# Nanobody mutations against UPF0102 protein Sden_0272

A phenylalanine on one strand of the target offers a binder an aromatic ring to lean against, near the chain's first helix and a short glycine-containing loop. The target is UPF0102 protein Sden_0272 from Shewanella denitrificans, and the binder is a nanobody. Every structure here is computed, and every binding outcome is inferred from those structures without any measurement.

Target sequence: MTTGQEAEQLARTYLEKQGLEYVAHNVRYPFGELDLVMRHQDFWVFVEVKFRTNTQFGGALQAIRPKQIQRIRKAANHYLQLNKINAPCRFDVLAIDGLQINWLQGCF

Starting nanobody: QVQLVESGGGLVQAGGSLRLSCAASGSVSSMFQVGWYRQAPGKQRELVAAIFKSGSIIYADSVKGRFTLSRDNAKNTVYLQMNSLKPEDTAVYYCNVIDLEVYWGQGTQVTVSS

Folding the sequences together gives this model.
């Protein structure tokens, strides 16, 4: 298991403890991928997991490029369509660094 | 809750060696990352070395070849062997654990005199 895969496993466990229901991970398409697919209340929650080992930058949102956001949204839309899901969704980030674990809900 | 206690810091002349210990107590669930950070006066806290759950180890470039991180899981203790110490290694060294929460030790001073 790679360190990236371990970070995703930590993120899943963290979010399950917060009351989210796990659905899937590592959903891959040629045009994008989804790290974690979760449920929270009525929402389908697509979680991007960011991991950094240093504390110099203050947060993982600085590392999310507009192109990556577009790829995530495209992958999520495809996932919802393939699974015939007619429910609201949101995009969360779980950022892990040496200072904190930061859960940013609905941040894009 | 996890409590971290560092020991082994002190004053040493350049070229010398020190071994830092970090003992973890309390309950841990995943232990994703265990390692050492350091902070010199007026500087940002920076990574020194970390070991991941997978067993992978990373080192800051400035300490590669001089510092060795090791772990004794039976004692819940992480060690940082610091050899060939330089004055620029002078800092407070903090043990760090990333589990479901982020835990820090109180810090141990390392002073390297020229």
């Amino acid at each position: 298991m790679t360190t990236g895969q371990e970070a995703e496993q930590l993120a899943r466990t963290y979010l399950e403890k917060q009351g989210l229901e796990y659905v899937a991970h590592n959903v891959r398409y040629p045009f994008g991928e989804l790290d974690l697919v979760m449920r929270h209340q009525d929402f389908w929650v697509f979680v991007e997991v960011k991991f950094r080992t240093n504390t110099q930058f203050g947060g993982a949102l600085q590392a999310i490029r507009p192109k990556q956001i577009q790829r995530i949204r495209k992958a999520a839309n495809h996932y919802l369509q393939l699974n015939k899901i007619n429910a609201p969704c949101r995009f969360d980030v779980l950022a892990i660094d040496g200072l904190q674990i930061n859960w940013l809900q609905g941040c894009f | 809750q996890v409590q971290l206690v560092e020991s082994g810091g002190g004053l040493v002349q350049a070229g010398g060696s020190l071994r830092l210990s970090c003992a973890a107590s309390g309950s841990v669930s995943s232990m994703f990352q265990v390692g050492w950070y350091r902070q010199a006066p007026g500087k940002q806290r920076e990574l020194v070395a970390a070991i991941f759950k997978s067993g992978s180890i990373i080192y800051a470039d400035s300490v590669k070849g001089r510092f060795t991180l090791s772990r004794d899981n039976a004692k819940n203790t992480v060690y940082l062997q610091m050899n060939s110490l330089k004055p620029e290694d002078t800092a407070v060294y903090y043990c760090n654990v990333i589990d479901l929460e982020v835990y820090w030790g109180q810090g141990t001073q390392v002073t390297v005199s020229s």

Residues are numbered sequentially along each chain, without an antibody numbering scheme. Mutations are always in the nanobody, and each mutant is compared with the parent, the best design up to that point. The first parent is the starting nanobody, which has no reliably modelled position on the target.

## N96Q

N96Q, in the CDR3 loop, is predicted to bind more weakly than the parent. Glutamine keeps asparagine's amide and extends it by one carbon. Neither design docks convincingly, so contacts cannot explain the difference, and the mutation is dropped.

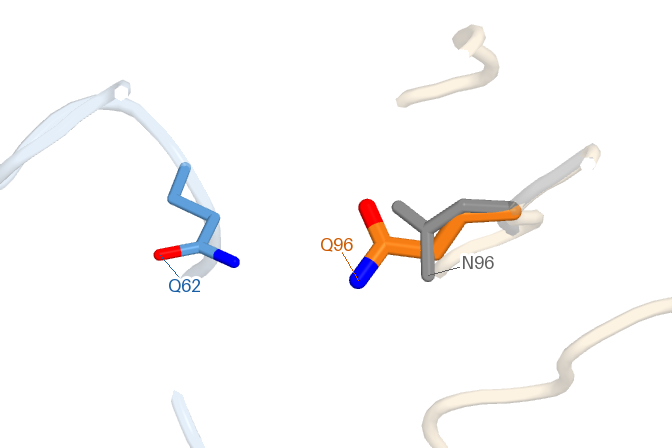
N96Q near target Gln62, with the parent laid onto the mutant's pose; the old side chain is gray, the new one orange and the target's residues blue. Only one of the repeated predictions is pictured each time, with dashes for its possible hydrogen bonds; the text goes by what most predictions agree on, which may be fewer bonds.

## N96D

The N96D mutant is also predicted to bind more weakly. Aspartate has nearly the shape of asparagine, but is negatively charged and cannot donate a side-chain hydrogen bond. With both poses uncertain, the cause stays open. Asn96 remains.

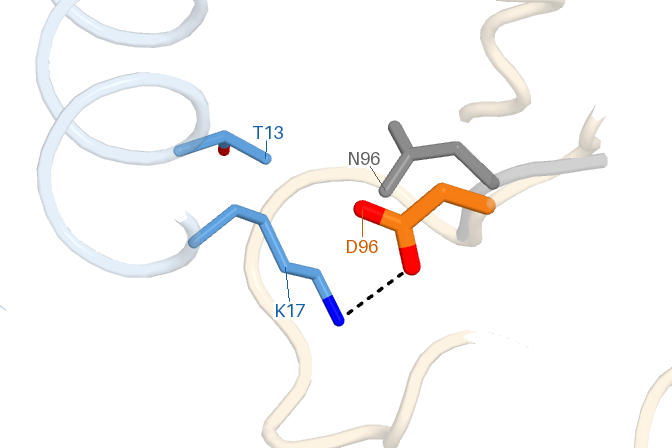
N96D near target Thr13 and Lys17, with the parent laid onto the mutant's pose.

## D99S

D99S, also in CDR3, is predicted to bind more tightly and becomes the parent. The nanobody now settles into a credible pose, with Ser99 just grazing the target's Leu10 and Ile101. Such faint contact is unlikely to be the reason. More plausibly, the gain comes from removing a charge that is costly to hold beside hydrophobic side chains.

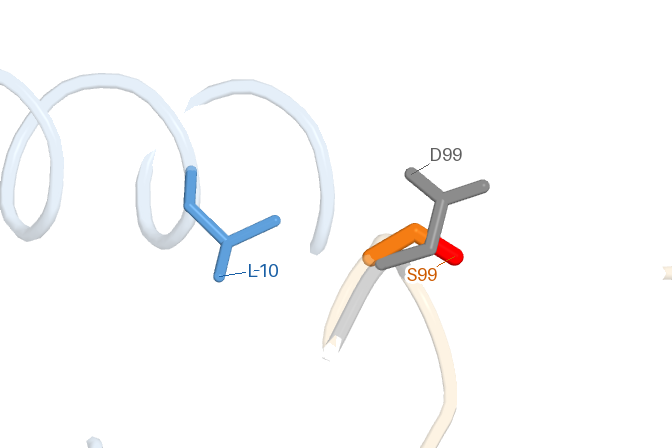
D99S beside target Leu10.

## F52L

With F52L in CDR2, the nanobody is predicted to bind far more weakly. The parent's Phe52 rests against the target's Thr3 and Phe51, while the mutant finds no dependable pose. Leucine is hydrophobic too, but smaller and not flat, and this parent may rely on the ring's broad surface. Phe52 is kept.

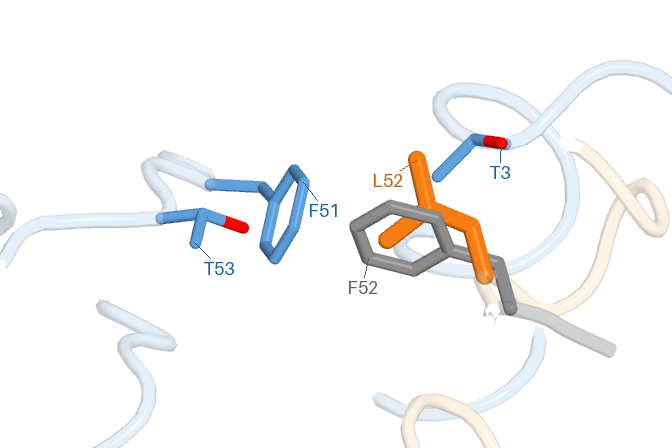
F52L laid onto the parent's pose, with target Thr3, Phe51 and Thr53.

## F32H, F52T and S54K

Combining F32H, F52T and S54K gives a mutant predicted to bind far more weakly, and it is discarded. In the parent, Phe32 of CDR1 nestles against the target's Thr3, Glu6, Ala7, Leu10 and Phe51. The binder's Ser54 hydrogen-bonds to target Thr3 and makes a backbone hydrogen bond to Glu6. Two hydrophobic rings turn polar, a small residue turns long and charged, and the pose is lost. No single mutation can be blamed.

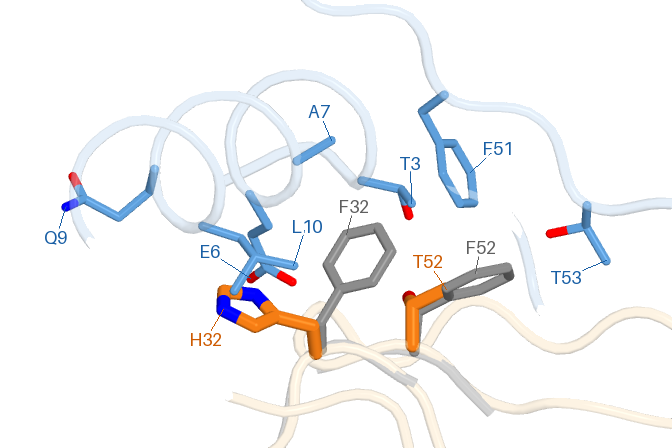
F32H and F52T laid onto the parent's pose, with target Thr3, Glu6, Ala7, Leu10 and Phe51.

## S54R

S54R alone is predicted to bind far more weakly, so Ser54 stays. Arginine might seem a natural partner for the target's Glu6, yet the mutant has no trustworthy pose. Serine's short hydroxyl reaches target Thr3 at close range, and a long side chain probably cannot be accommodated in the same way.

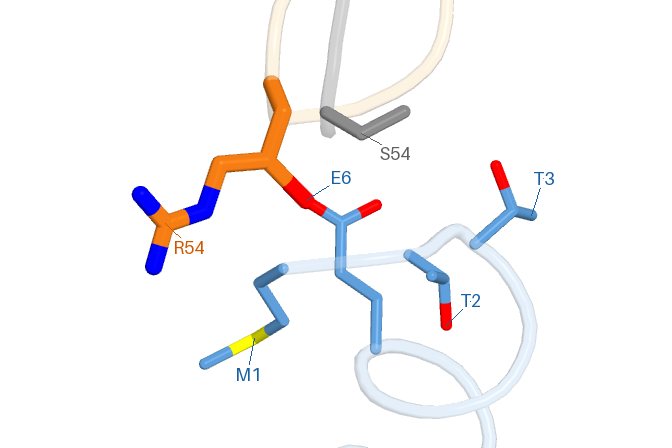
S54R with target Met1, Thr2, Thr3 and Glu6.

## I98V

The CDR3 mutant I98V is predicted to bind more tightly and is carried forward. Valine lies against the target's Gly98, just as isoleucine does, while the nanobody's framework residue Tyr37 gains contact with target Leu99. Removing one methyl group may let this target loop settle closer to the framework.

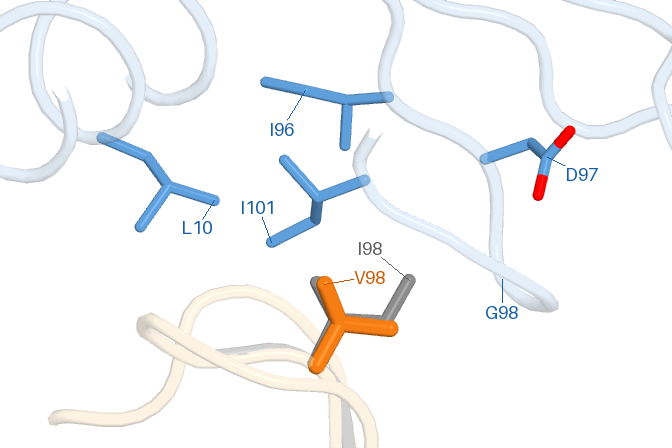
I98V with target Leu10, Ile96, Asp97, Gly98 and Ile101.

## F52L with Val98 in place

F52L, made in the updated parent, is again predicted to bind far more weakly. Here the binder's Phe52 covers the target's Thr53 as well as Thr3 and Phe51, and with leucine the pose becomes uncertain. Val98 does not appear to make up for the missing ring, so the parent stands.

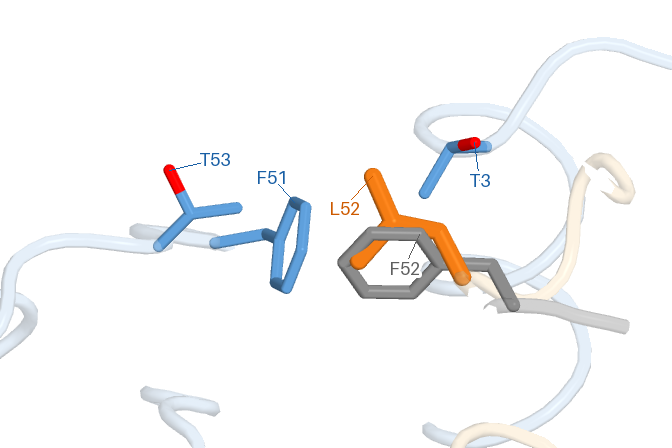
F52L laid onto the Val98 parent's pose, with target Thr3, Phe51 and Thr53.

## S54H, S56Q and N96Y

The mutant carrying S54H, S56Q and N96Y is predicted to bind far more weakly and is set aside. In the parent, Ser54 hydrogen-bonds to target Thr3, Ser56 only brushes that threonine, and Asn96 hydrogen-bonds to the backbone of target Gly98. All three replacements are larger, and no clear pose survives. Crowding or lost hydrogen bonds could be responsible, at any of these positions.

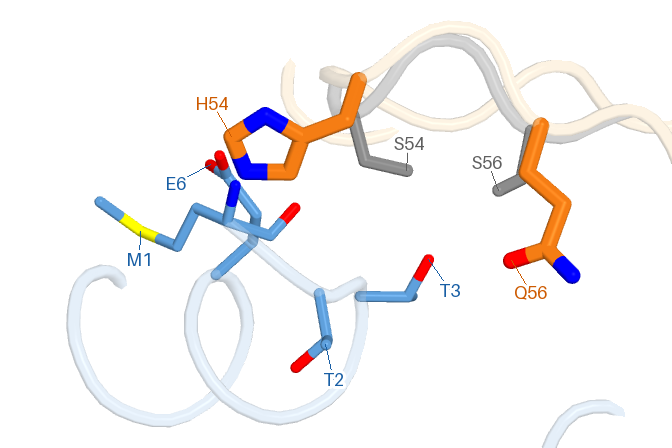
S54H and S56Q laid onto the parent's pose, with target Met1, Thr2, Thr3 and Glu6.

## F52L, S54D and N96T

Together, F52L, S54D and N96T are predicted to bind far more weakly, leaving the parent unchanged. F52L is already enough to unsettle this parent's pose, so little can be learned about its companions. In principle, Asp54 could repel the target's Glu6, and Thr96 could be too short to reach the backbone of target Gly98.

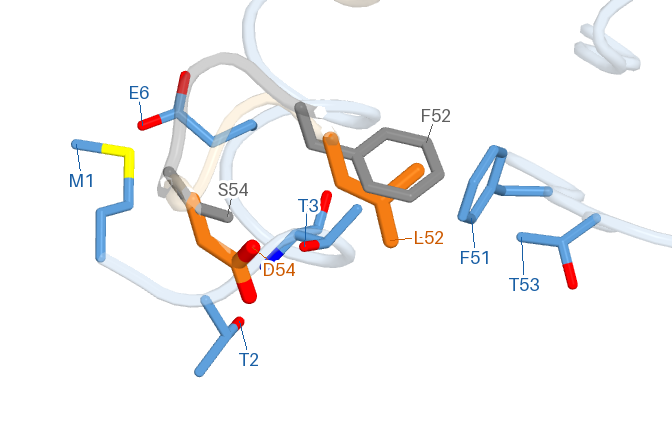
F52L and S54D laid onto the parent's pose, with target Thr3, Glu6, Phe51 and Thr53.

## K53S

K53S in CDR2 is predicted to bind far more weakly, and Lys53 is retained. This mutant still docks, and Ser53 even forms a hydrogen bond to the target's Glu6, against which the lysine lies in the parent. A new hydrogen bond need not be a net gain: it probably cannot replace a long, positively charged side chain alongside an acidic one.

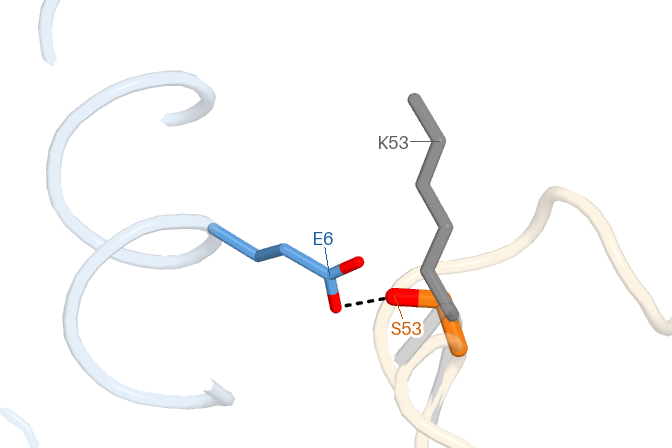
K53S beside target Glu6.

## F32R, V98I and S99F

With F32R, V98I and S99F, the design is predicted to bind far more weakly and is not kept. The parent's Phe32 now also reaches target Ile96, so arginine brings a charge to a largely hydrophobic patch. V98I undoes an earlier gain, and S99F adds bulk near target Leu10 and Ile101. Any of these could contribute to the loss of a reliable pose.

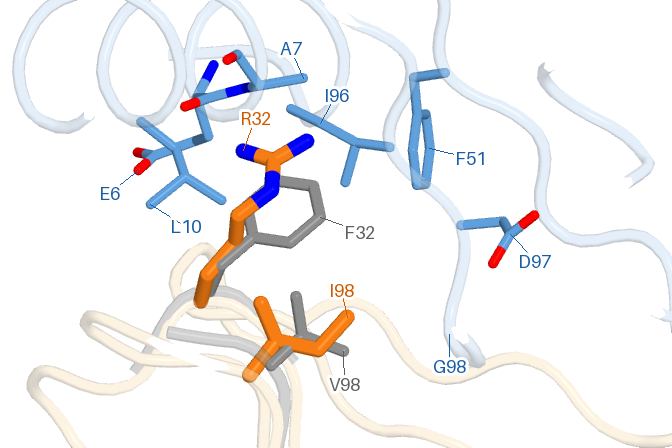
F32R and V98I laid onto the parent's pose, with target Ala7, Leu10, Phe51, Ile96 and Gly98.

## F52Y, V98Y and S99K

The combination of F52Y, V98Y and S99K is predicted to bind far more weakly, with no convincing pose, and is dropped. It adds a hydroxyl to the ring facing target Phe51, a large ring where valine meets target Gly98, and a charge near target Leu10 and Ile101. Crowding at position 98 would fit the preference for valine over isoleucine, but this mutant does not isolate it.

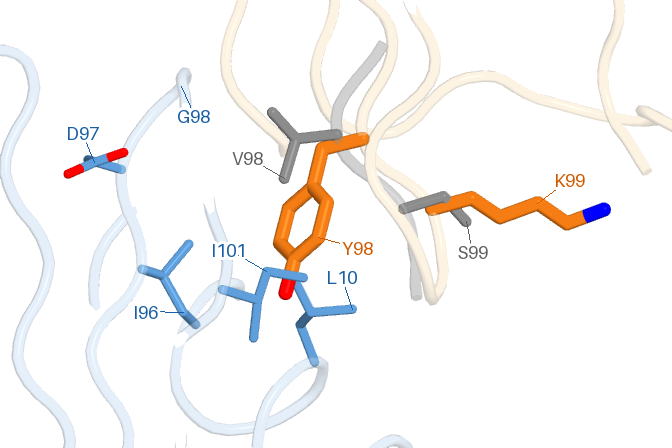
V98Y and S99K laid onto the parent's pose, with target Leu10, Ile96, Gly98 and Ile101.

## F52I

F52I is predicted to bind far more weakly, and Phe52 stays. Like leucine, isoleucine fails to sustain the pose in which the ring meets the target's Thr3, Phe51 and Thr53. In this parent, being hydrophobic does not seem sufficient, and size or shape probably matters too.

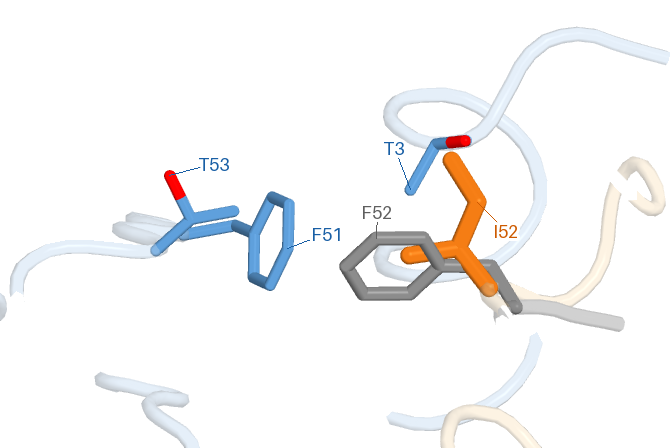
F52I laid onto the parent's pose, with target Thr3, Phe51 and Thr53.

## I58E

I58E, in CDR2, is predicted to bind more tightly and becomes the parent. Isoleucine only packs against the target's Thr53, whereas glutamate keeps that packing and adds a hydrogen bond to it. Nearby, the binder's Ser56 gains a hydrogen bond to target Thr3. Glutamate likely suits threonine because its carbon chain offers a nonpolar surface and its carboxylate can accept a bond from the hydroxyl.

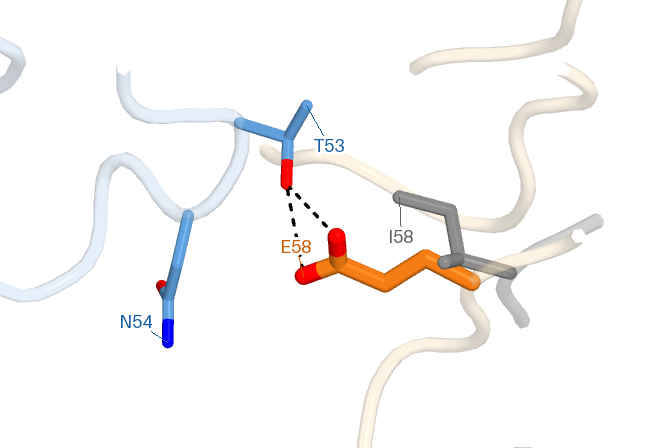
I58E with target Thr53 and Asn54.

## M31F, Q33M and F52L

The mutant with M31F, Q33M and F52L is predicted to bind more tightly, and all three are carried forward. Position 31 of CDR1 makes no lasting target contact before or after. Met33 presses against target Gly98, where Gln33 only skims Gly98 and Phe51. Leu52 keeps the contacts with target Thr3, Phe51 and Thr53, although the binder's Phe32 and Ser56 lose their packing and hydrogen bond, respectively, to Thr3.

The leucine that fares badly in earlier parents is thus tolerated here. Met33, Phe31 or the inherited Glu58 may compensate, but no mutant separates their effects or shows that Leu52 itself helps.

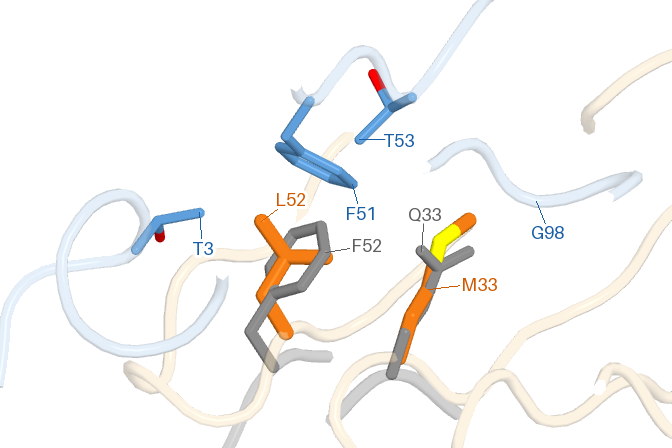
F52L and Q33M with target Thr3, Phe51, Thr53 and Gly98.

## F32N

F32N is predicted to bind far more weakly, so Phe32 remains. The ring bridges Glu6, Ala7 and Leu10 on the target's helix with Phe51 and Ile96 on its strands. Small, polar asparagine presumably cannot fill that space, and the mutant has no secure pose. As a lone mutation, this is the clearest evidence for the ring's importance.

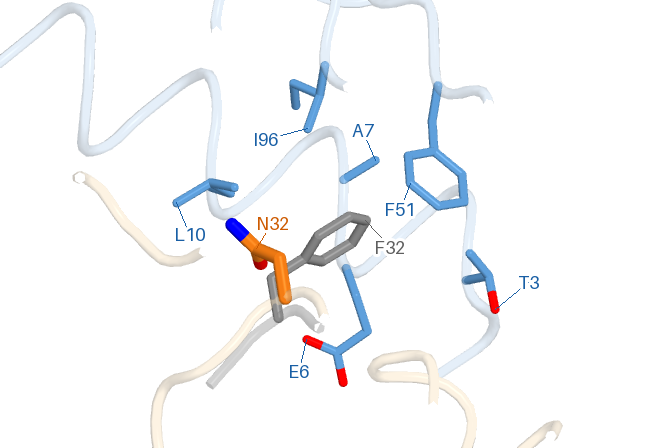
F32N laid onto the parent's pose, with target Glu6, Ala7, Leu10, Phe51 and Ile96.

## V102N

The CDR3 mutant V102N is predicted to bind far more weakly and is discarded. The parent's Val102 sits against the target's Leu99 and Gln100, whereas the mutant no longer docks reliably. Asparagine is similar in size, so the likely problem is a polar amide where the leucine favors a hydrophobic neighbor.

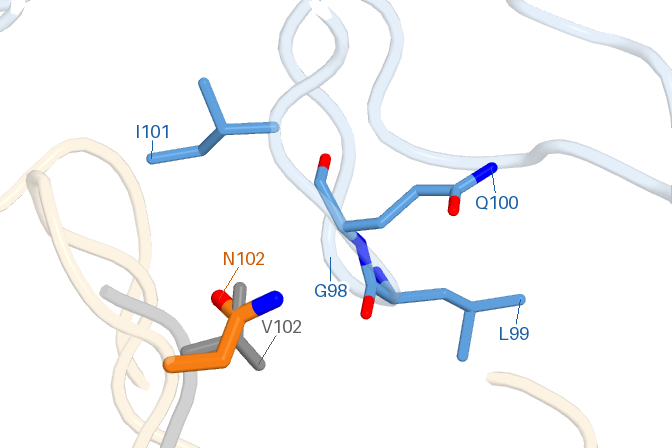
V102N laid onto the parent's pose, with target Gly98, Leu99, Gln100 and Ile101.

## F32M, V98A and L100G

F32M, V98A and L100G together are predicted to bind far more weakly, and the parent is kept. The binder's Leu100 lies along Leu10, Thr13, Tyr14 and Lys17 of the target's helix, and glycine removes that side chain entirely. Met32 gives up the ring, and Ala98 offers target Gly98 less surface. Lost packing probably explains why no firm pose remains, though the blame cannot be apportioned.

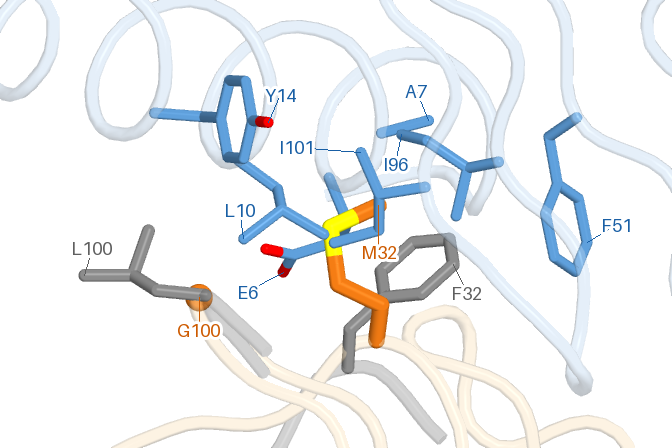
F32M and L100G laid onto the parent's pose, with target Ala7, Leu10, Tyr14, Phe51 and Ile96.

## The resulting design

The best design overall carries M31F, Q33M, F52L, I58E, I98V and D99S. It is predicted to bind far more tightly than the starting nanobody, and its interface is modelled with confidence.

Final nanobody: QVQLVESGGGLVQAGGSLRLSCAASGSVSSFFMVGWYRQAPGKQRELVAAILKSGSIEYADSVKGRFTLSRDNAKNTVYLQMNSLKPEDTAVYYCNVVSLEVYWGQGTQVTVSS

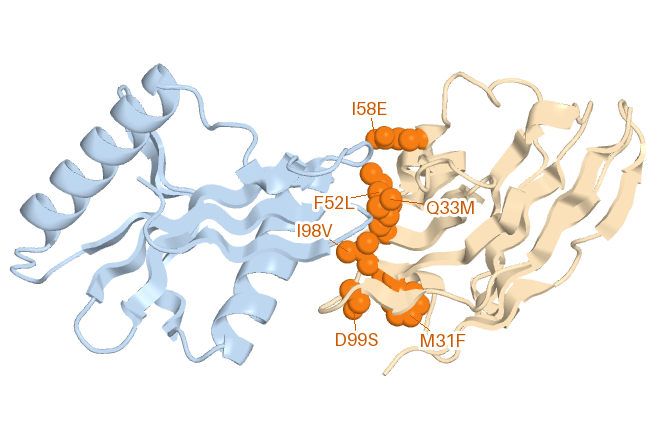
The final complex, with the target pale blue, the binder pale orange and the side chains that differ from the start as orange spheres.

## What this target wants from a binder

The predictions favor a hydrophobic core, with the binder's Phe32 between the target's first helix and its Phe51 and Ile96, and the binder's Leu100 farther along that helix. The target's Gly98 and Leu99 form a second anchor, met by the binder's Met33, Tyr37, Val98, Val102 and Trp104, while Asn96 bonds to the glycine's backbone. Binder position 52 favors a hydrophobic side chain against target Phe51: phenylalanine in the earlier parents, with leucine accepted only alongside other changes.

Around this core, the predictions favor matched polar partners. In the final model, the binder's Lys53 forms a salt bridge with target Glu6, Ser54 hydrogen-bonds to target Thr3, and Glu58 hydrogen-bonds to target Thr53, which framework Leu47 also touches. They disfavor polar replacements at binder positions 32 and 102, a long side chain at 54, loss of the lysine at 53, anything bulkier than valine at 98, and aspartate at 99.